Designing an antibody Fv against coagulation factor XI

The target is an Apple domain of human coagulation factor XI: CNKDIYVDLDMKGINYNSSVAKSAQECQERCTDDVHCHFFTYATRQFPSLEHRNICLLKHTQTGTPTRITKLDKVVSGFSLKSC

The starting Fv, numbered sequentially along each chain, is: VH: EVQLLESGGGLVQPGGSLRLSCAASGFTFSDSQMSWVRQAPGKGLEWVSSIYSEGDLIYYADSVKGRFTISRDNSKNTLYLQMNSLRAEDTAVYYCARSRTSEYELPPGFDVWGQGTTVTVSS VL: QAVLTQPASLSASPGASASLTCTLRSGISADSYFIYWYQQKPGSPPQYLLRYQSEPRKQQGSGVPSRFSGSKDASANAGILLISGLQSEDEADYYCMIKDHGRGVFGGGTKLTVL

Computed backbone of the complex, before any changes:
Amino acid sequence: CNKDIYVDLDMKGINYNSSVAKSAQECQERCTDDVHCHFFTYATRQFPSLEHRNICLLKHTQTGTPTRITKLDKVVSGFSLKSC
Amino acid sequence: EVQLLESGGGLVQPGGSLRLSCAASGFTFSDSQMSWVRQAPGKGLEWVSSIYSEGDLIYYADSVKGRFTISRDNSKNTLYLQMNSLRAEDTAVYYCARSRTSEYELPPGFDVWGQGTTVTVSS
Amino acid sequence: QAVLTQPASLSASPGASASLTCTLRSGISADSYFIYWYQQKPGSPPQYLLRYQSEPRKQQGSGVPSRFSGSKDASANAGILLISGLQSEDEADYYCMIKDHGRGVFGGGTKLTVL
Repeated sequence: CNKDIYVDLDMKGINYNSSVAKSAQECQERCTDDVHCHFFTYATRQFPSLEHRNICLLKHTQTGTPTRITKLDKVVSGFSLKSC
Repeated sequence: EVQLLESGGGLVQPGGSLRLSCAASGFTFSDSQMSWVRQAPGKGLEWVSSIYSEGDLIYYADSVKGRFTISRDNSKNTLYLQMNSLRAEDTAVYYCARSRTSEYELPPGFDVWGQGTTVTVSS
Repeated sequence: QAVLTQPASLSASPGASASLTCTLRSGISADSYFIYWYQQKPGSPPQYLLRYQSEPRKQQGSGVPSRFSGSKDASANAGILLISGLQSEDEADYYCMIKDHGRGVFGGGTKLTVL
């Protein structure tokens, strides 16, 4: 399983769930607990957009991997840990 | 301009089957989450099932899981609901509903609804 | 126990305001959820009004008048739909909804009477 945390990188996929989370760890726990979540992107409290601060985005793709990875300051991305 | 049109409702006996269709027009169907929401006579709204754009991300209400199958054909801009093992409590108006998805927007609600198709399950 | 609870009915006068509540059961927090609101008039499908999580995270449905607005009452664990300047056409059923792990959950609805 992939336990790495990717700072300032957005992993692209179907954004099927958005919710408020206190931390990237909490966001990863939600992804790990959701059978459909493959990876997540969490916008930190330093993210410029007030709308997106502290938002946990759960992502899904047909392959289980991001379709694209792009630079985006003040977000954190990571994978579901259910395969661990 | 944006429209959803349900069809396939009717009268069916308990234990029977029925297939609903929802024809979509005026928007990019393949980019949308699609859902079925039902309303029994004189009752409130009950979410039934949702399917995301690629067709492999699917959710069901517990009351229909194992009996109903949602599917979509993006080449025909059509959403389907196969209803098997129908029960009296499945009697309702069935609405097709859309929710747009975007990586830049937080999730909107069901912003487009069809007029509904009526399913009656009666002996 | 119902996940979302709405009062069955509410009455208010033309020109006044109505405050419709949507209470989440214990164990889930209104602070974490986007709360969606729909209006339904007799014989018609529901129409999307708005969603609300917080002021930075609100969204008005297309063509929905600004006199419809959302808020929350954290102490009551509830979402609120405020309708100001009530008009006779606001008489309708109103439903709240949340999405929980991709699944939709509706409240039982409130019948608003304007008289």

Every structure here, and every gain, loss or lack of change in binding, is computed rather than measured.

The first candidate puts asparagine in place of heavy-chain Ser102 and histidine in place of heavy-chain Glu105, two CDR-H3 residues that only graze target Asn15. It is probably a poorer predicted binder, so the start remains the running best. Asn102 makes only glancing contacts, while His105 lies against target His52 and forms a backbone hydrogen bond to target Ser18. Heavy-chain Glu103 loses its packing against target Lys12, which may outweigh those gains.

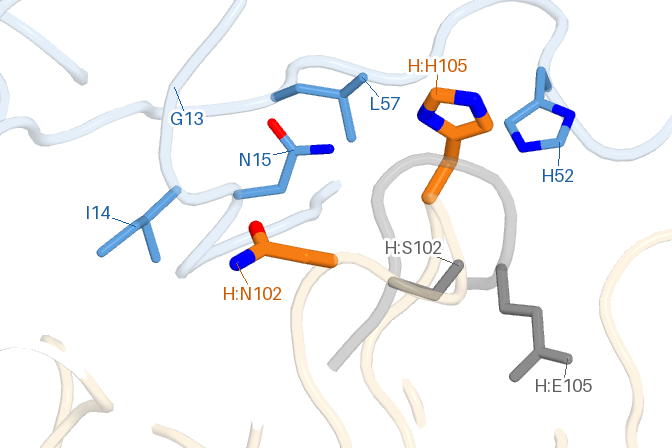
Asparagine at heavy-chain 102 and histidine at 105 near target Asn15 and His52, with old side chains gray, new ones orange and target residues blue. Only one of the repeated predictions is pictured each time, with dashes for its possible hydrogen bonds; the text counts only contacts that most of the models share.

Next comes histidine in place of heavy-chain Pro107, which rests on target Ser18. The mutation is predicted to impair binding and is dropped. The histidine hydrogen-bonds to target Ser18 and meets target Ile55, but neighboring heavy-chain Leu106 loses target Glu51 and Ile55. The larger ring may gain its contacts at the expense of the loop's fit.

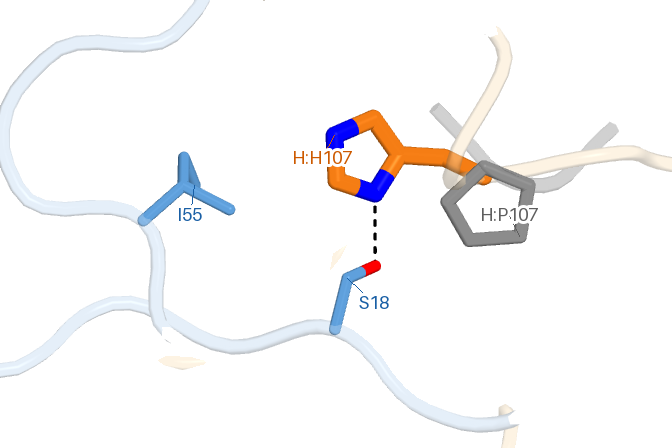
Histidine in place of heavy-chain Pro107, with target Ser18 and Ile55.

Glutamine in place of that same proline is then paired with histidine in place of heavy-chain Asp56, which hydrogen-bonds to target His60. The pair is predicted to be neutral and is not kept. His56 settles against target His60 and Gln62, and Gln107 bonds to the backbone of target Asn15 and Tyr16. Losses, including the contact between heavy-chain Leu106 and target Ile55, plausibly cancel the gains.

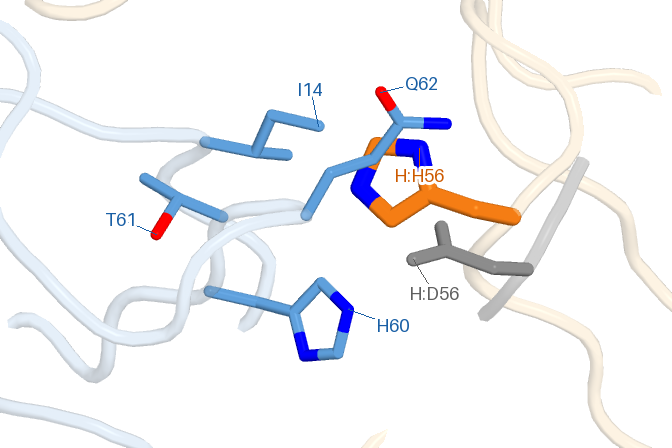
Histidine in place of heavy-chain Asp56, with target His60 and Gln62.

In CDR-L2, a candidate puts lysine in place of light-chain Arg57, which lies against target Glu51 and Ile55 and hydrogen-bonds to the backbone of target Glu51 and Arg53. The modelled interface improves, making this the running best. Lysine retains the packing, adds target Val20, and bonds to the backbone of target Leu50 and Arg53. Light-chain Ser32 also gains a backbone bond to target Val20. The charge is unchanged, so lysine's compact amino group probably fits among these backbone carbonyls better than arginine's broad guanidinium.

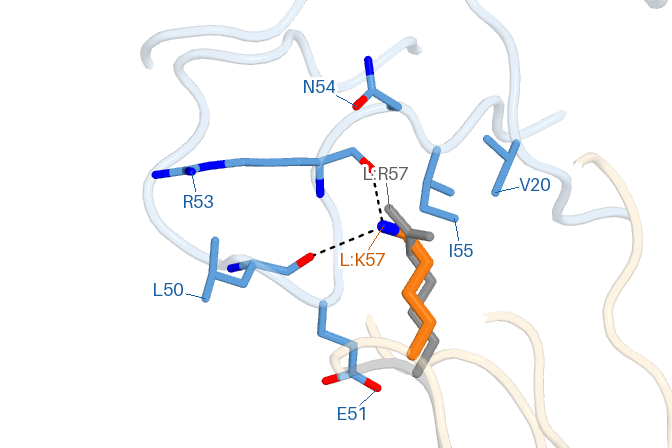
Lysine in place of light-chain Arg57, with target Val20, Leu50, Glu51, Arg53 and Ile55.

The next candidate has aspartate in place of heavy-chain Tyr104 and lysine in place of light-chain His101. The tyrosine hydrogen-bonds to target Asp10 and Lys12 and, through its backbone, to target His52; the histidine touches target Asp34. Together the mutations are predicted to boost binding, and both carry forward. Asp104 merely brushes target Asn15, while Lys101 stays against target Asp34 and adds a backbone bond to target Asn17. Heavy-chain Ser102 and Glu105 gain backbone bonds to target Asn15 and Ser18, respectively. A positive charge beside an aspartate may help, as may a reseated CDR-H3, but neither mutation can be credited alone.

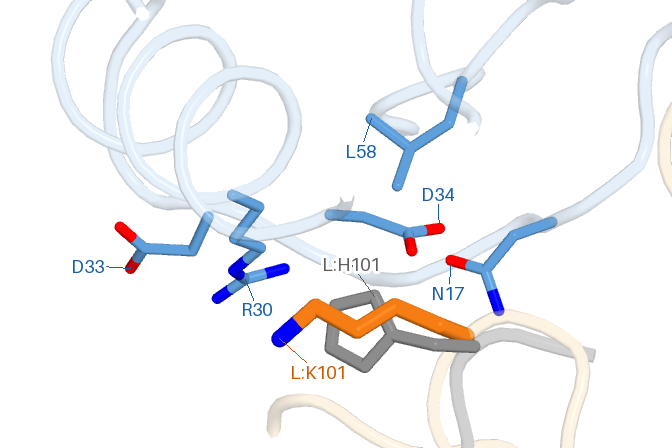
Lysine in place of light-chain His101, with target Asn17 and Asp34.

Leucine in place of light-chain Phe34, which covers target Ser18 and Ile55, now accompanies tyrosine in place of light-chain Lys57, the partner of the target backbone at Leu50 and Arg53. This is predicted to be strongly deleterious, and the running best stands. Tyr57 makes extensive contacts along target Leu50 to Arg53, but Leu34 loses target Ile55 and scarcely reaches Ser18. Losing the aromatic cover, the positive charge or both may cost more than the new contacts repay.

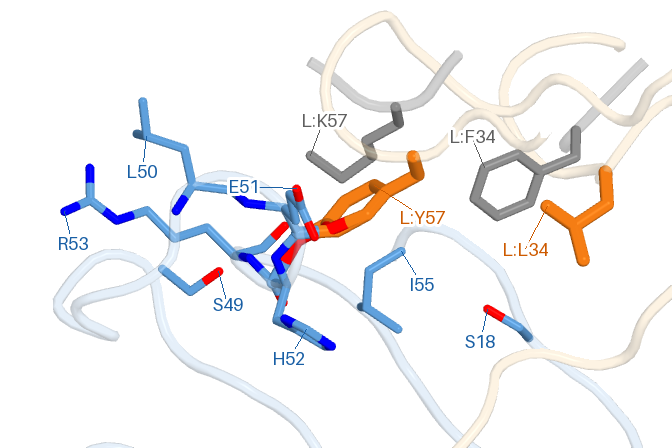
Tyrosine at light-chain 57 and leucine at 34, with target Ser18, Leu50 to Arg53, and Ile55.

Another candidate tries valine in place of light-chain Ser32. The serine pairs backbone to backbone with target Val20, and its hydroxyl bonds to that backbone and to target Arg30. Predicted binding is essentially unchanged, so the running best keeps serine. Valine preserves only the backbone pairing, while heavy-chain Glu103 gains a salt bridge to target Arg68. The hydroxyl seems dispensable, or its loss is offset elsewhere.

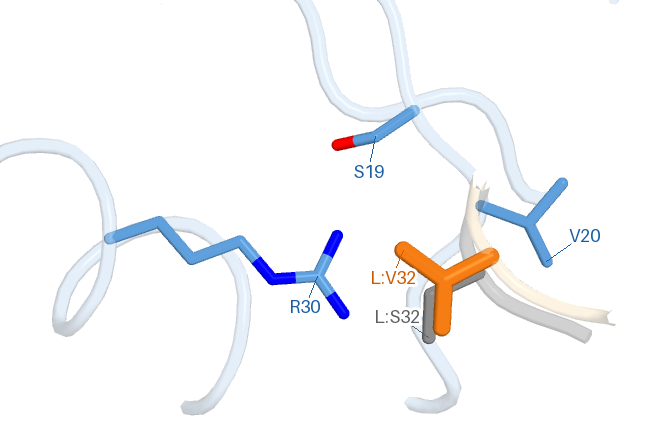
Valine in place of light-chain Ser32, with target Val20 and Arg30.

Leucine in place of the same serine is then combined with serine in place of heavy-chain Asp104, which only skims target Asn15. The modelled interface deteriorates sharply, and both are discarded. Ser104 makes a backbone bond to target His52. Leu32 leans on target Val20 but loses the backbone pairing, and heavy-chain bonds to target Asn15, Asp34 and His36 disappear. Leucine may be too bulky for the close approach that serine and valine allow, although removing the aspartate could also matter.

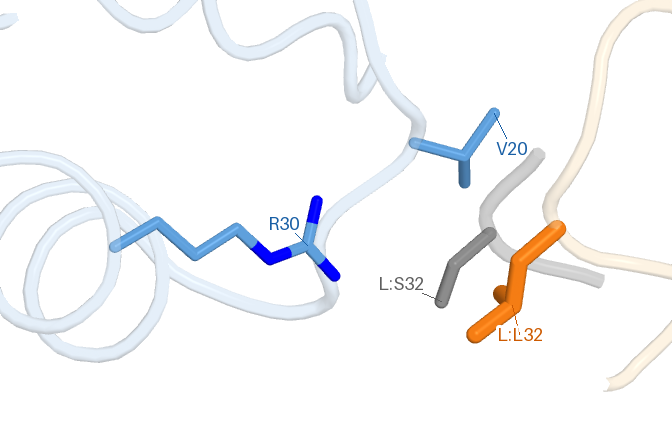
Leucine in place of light-chain Ser32, with target Val20 and Arg30.

Valine in place of light-chain Ser32 returns alongside asparagine in place of heavy-chain Glu54, a CDR-H2 residue lying against target Ile14 and Gln62. This candidate is a better predicted binder and becomes the running best. Val32 again holds the backbone pairing. Asn54 keeps both contacts and adds a backbone bond to target Gln62, while heavy-chain Glu105 gains one to target Asn15. Since valine alone is neutral, asparagine probably supplies the gain, perhaps because a shorter, uncharged side chain lets the loop sit closer.

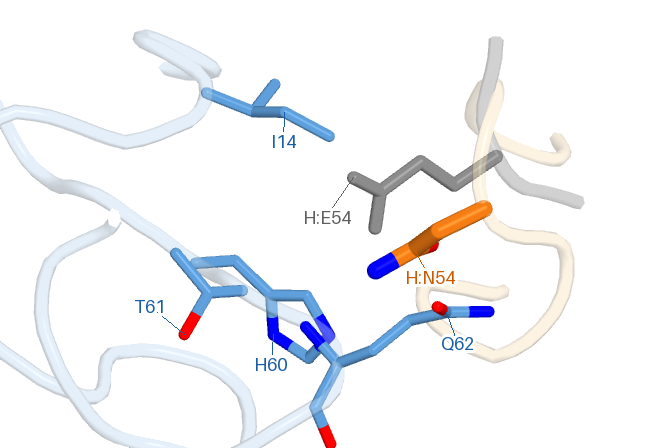
Asparagine in place of heavy-chain Glu54, with target Ile14 and Gln62.

The following candidate puts alanine in place of heavy-chain Ser99, which has no persistent target contact, and serine in place of light-chain Pro56, which touches target Leu50. The combination is predicted to be neutral and is not adopted. Ala99 likewise makes no lasting contact, and Ser56 still meets target Leu50, suggesting that this contact does not require a proline ring.

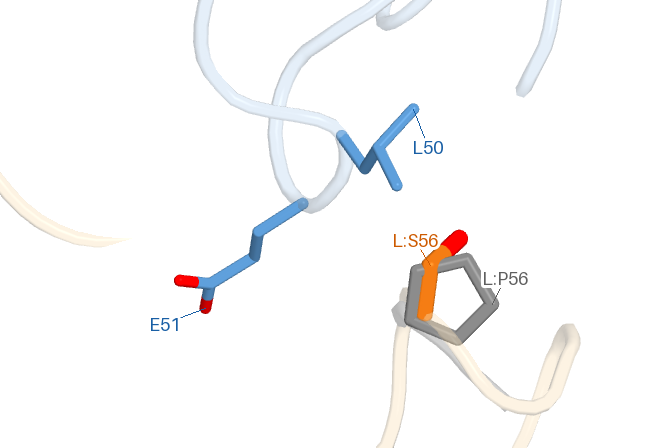
Serine in place of light-chain Pro56, with target Leu50 and Glu51.

Serine in place of light-chain Pro56 is next paired with arginine in place of light-chain Lys57, which touches target Val20, Glu51 and Ile55. These mutations are predicted to diminish binding greatly, and neither is kept. Ser56 retains its contact, but arginine gives up target Val20 and bonds to the target backbone at Glu51 instead of Leu50. Because the serine was tolerated in the previous pair, arginine is the likelier cause, consistent with the earlier preference for lysine.

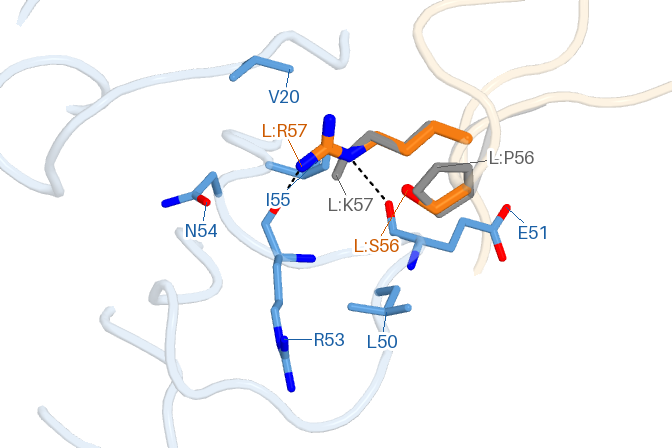
Arginine at light-chain 57 and serine at 56, with target Val20, Leu50, Glu51 and Arg53.

Back in CDR-H3, tyrosine goes in place of heavy-chain Glu105, whose backbone bonds to target Asn15. The mutation is predicted to be deleterious and is set aside. Tyrosine reaches target Glu51 but loses that bond, and CDR-H2 loses hydrogen bonds to target His60 and Gln62. As may also be true of histidine here, a ring seems to find new contacts while disturbing existing ones.

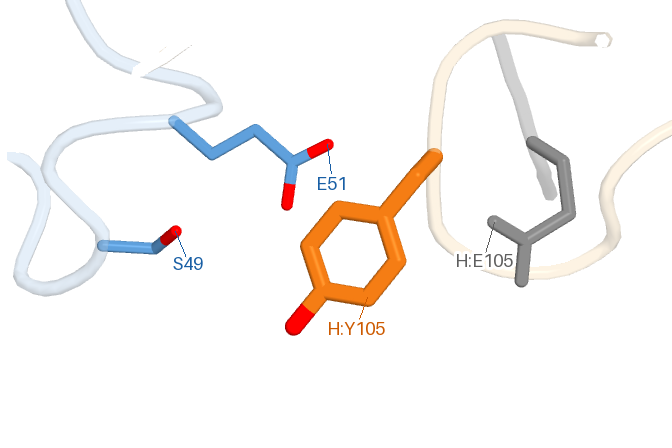
Tyrosine in place of heavy-chain Glu105, with target Ser49 and Glu51.

A further candidate has aspartate in place of heavy-chain Glu103 and valine in place of light-chain Lys57. The glutamate lies along target Lys12 and Gly13, bonds to target Asn15 and Thr67, and forms a salt bridge with target Arg68; the lysine holds the target backbone at Leu50 and Arg53. The result is a far poorer predicted binder, leaving the running best unchanged. Asp103 finds alternative salt bridges with target Lys12 and Lys59, whereas Val57 touches only target Glu51. Valine's side chain cannot donate hydrogen bonds, a plausible cause, though the shortened acid may contribute.

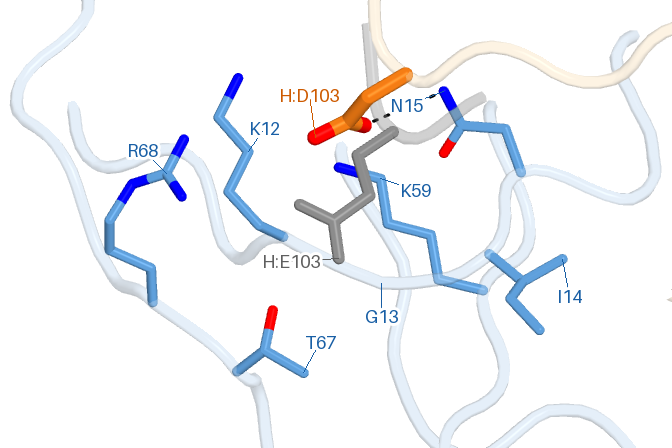
Aspartate in place of heavy-chain Glu103, with target Lys12, Lys59, Thr67 and Arg68.

Phenylalanine in place of heavy-chain Tyr52 is tried with glycine in place of heavy-chain Asn54. The tyrosine rests on target Tyr16 and bonds to its backbone, and the asparagine contacts target Ile14 and Gln62. The modelled interface holds about level, and the pair is not retained. Phe52 keeps the packing without the hydrogen bond, and Gly54 keeps only the backbone bond to target Gln62. The ring at 52 and the backbone at 54 may therefore be what matters most.

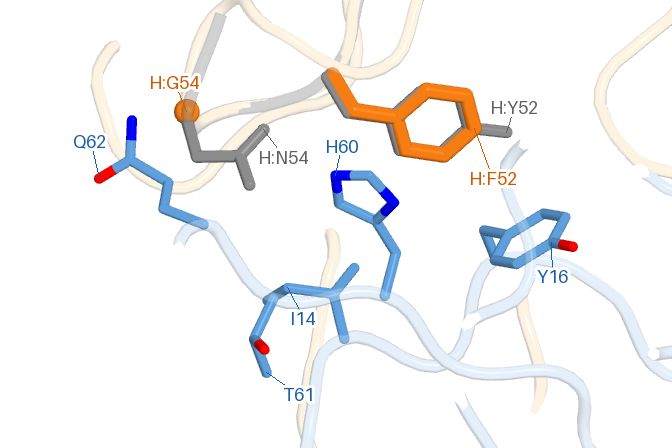
Glycine at heavy-chain 54 and phenylalanine at 52, with target Ile14, Tyr16 and Gln62.

The overall best carries heavy-chain Asn54 and Asp104 with light-chain Val32, Lys57 and Lys101, and is a far better predicted binder than the start: VH: EVQLLESGGGLVQPGGSLRLSCAASGFTFSDSQMSWVRQAPGKGLEWVSSIYSNGDLIYYADSVKGRFTISRDNSKNTLYLQMNSLRAEDTAVYYCARSRTSEDELPPGFDVWGQGTTVTVSS VL: QAVLTQPASLSASPGASASLTCTLRSGISADVYFIYWYQQKPGSPPQYLLRYQSEPKKQQGSGVPSRFSGSKDASANAGILLISGLQSEDEADYYCMIKDKGRGVFGGGTKLTVL

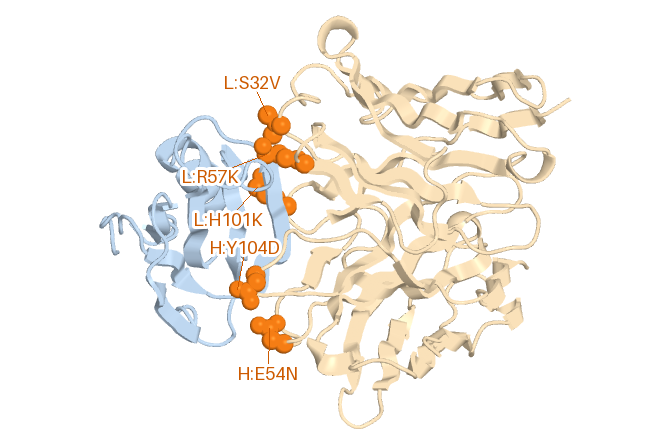
The final complex, with the target pale blue, the binder pale orange and the side chains that differ from the start as orange spheres.

Against this target, the predictions most clearly favor lysine at light-chain 57, where it reaches backbone carbonyls while lying against target Val20 and Ile55. The favored light chain also has aromatic Phe34 over target Ser18 and Ile55, serine or valine at 32 to preserve backbone pairing with target Val20, and lysine at 101 beside target Asp34, although the evidence at 34 and 101 comes only from paired mutations.

On the heavy chain, the predictions favor an aromatic ring at 52 against target Tyr16 and a small, uncharged residue at 54 near target Gln62. In the best model, an acidic CDR-H3 bonds through its backbone to target Asn15, with Glu103 and Asp104 forming salt bridges to target Arg68 and Lys12, respectively. The predictions disfavor candidates with arginine, tyrosine or valine at light-chain 57, leucine at light-chain 32 or 34, rings at heavy-chain 105, or histidine at heavy-chain 107, even when those side chains make new contacts of their own.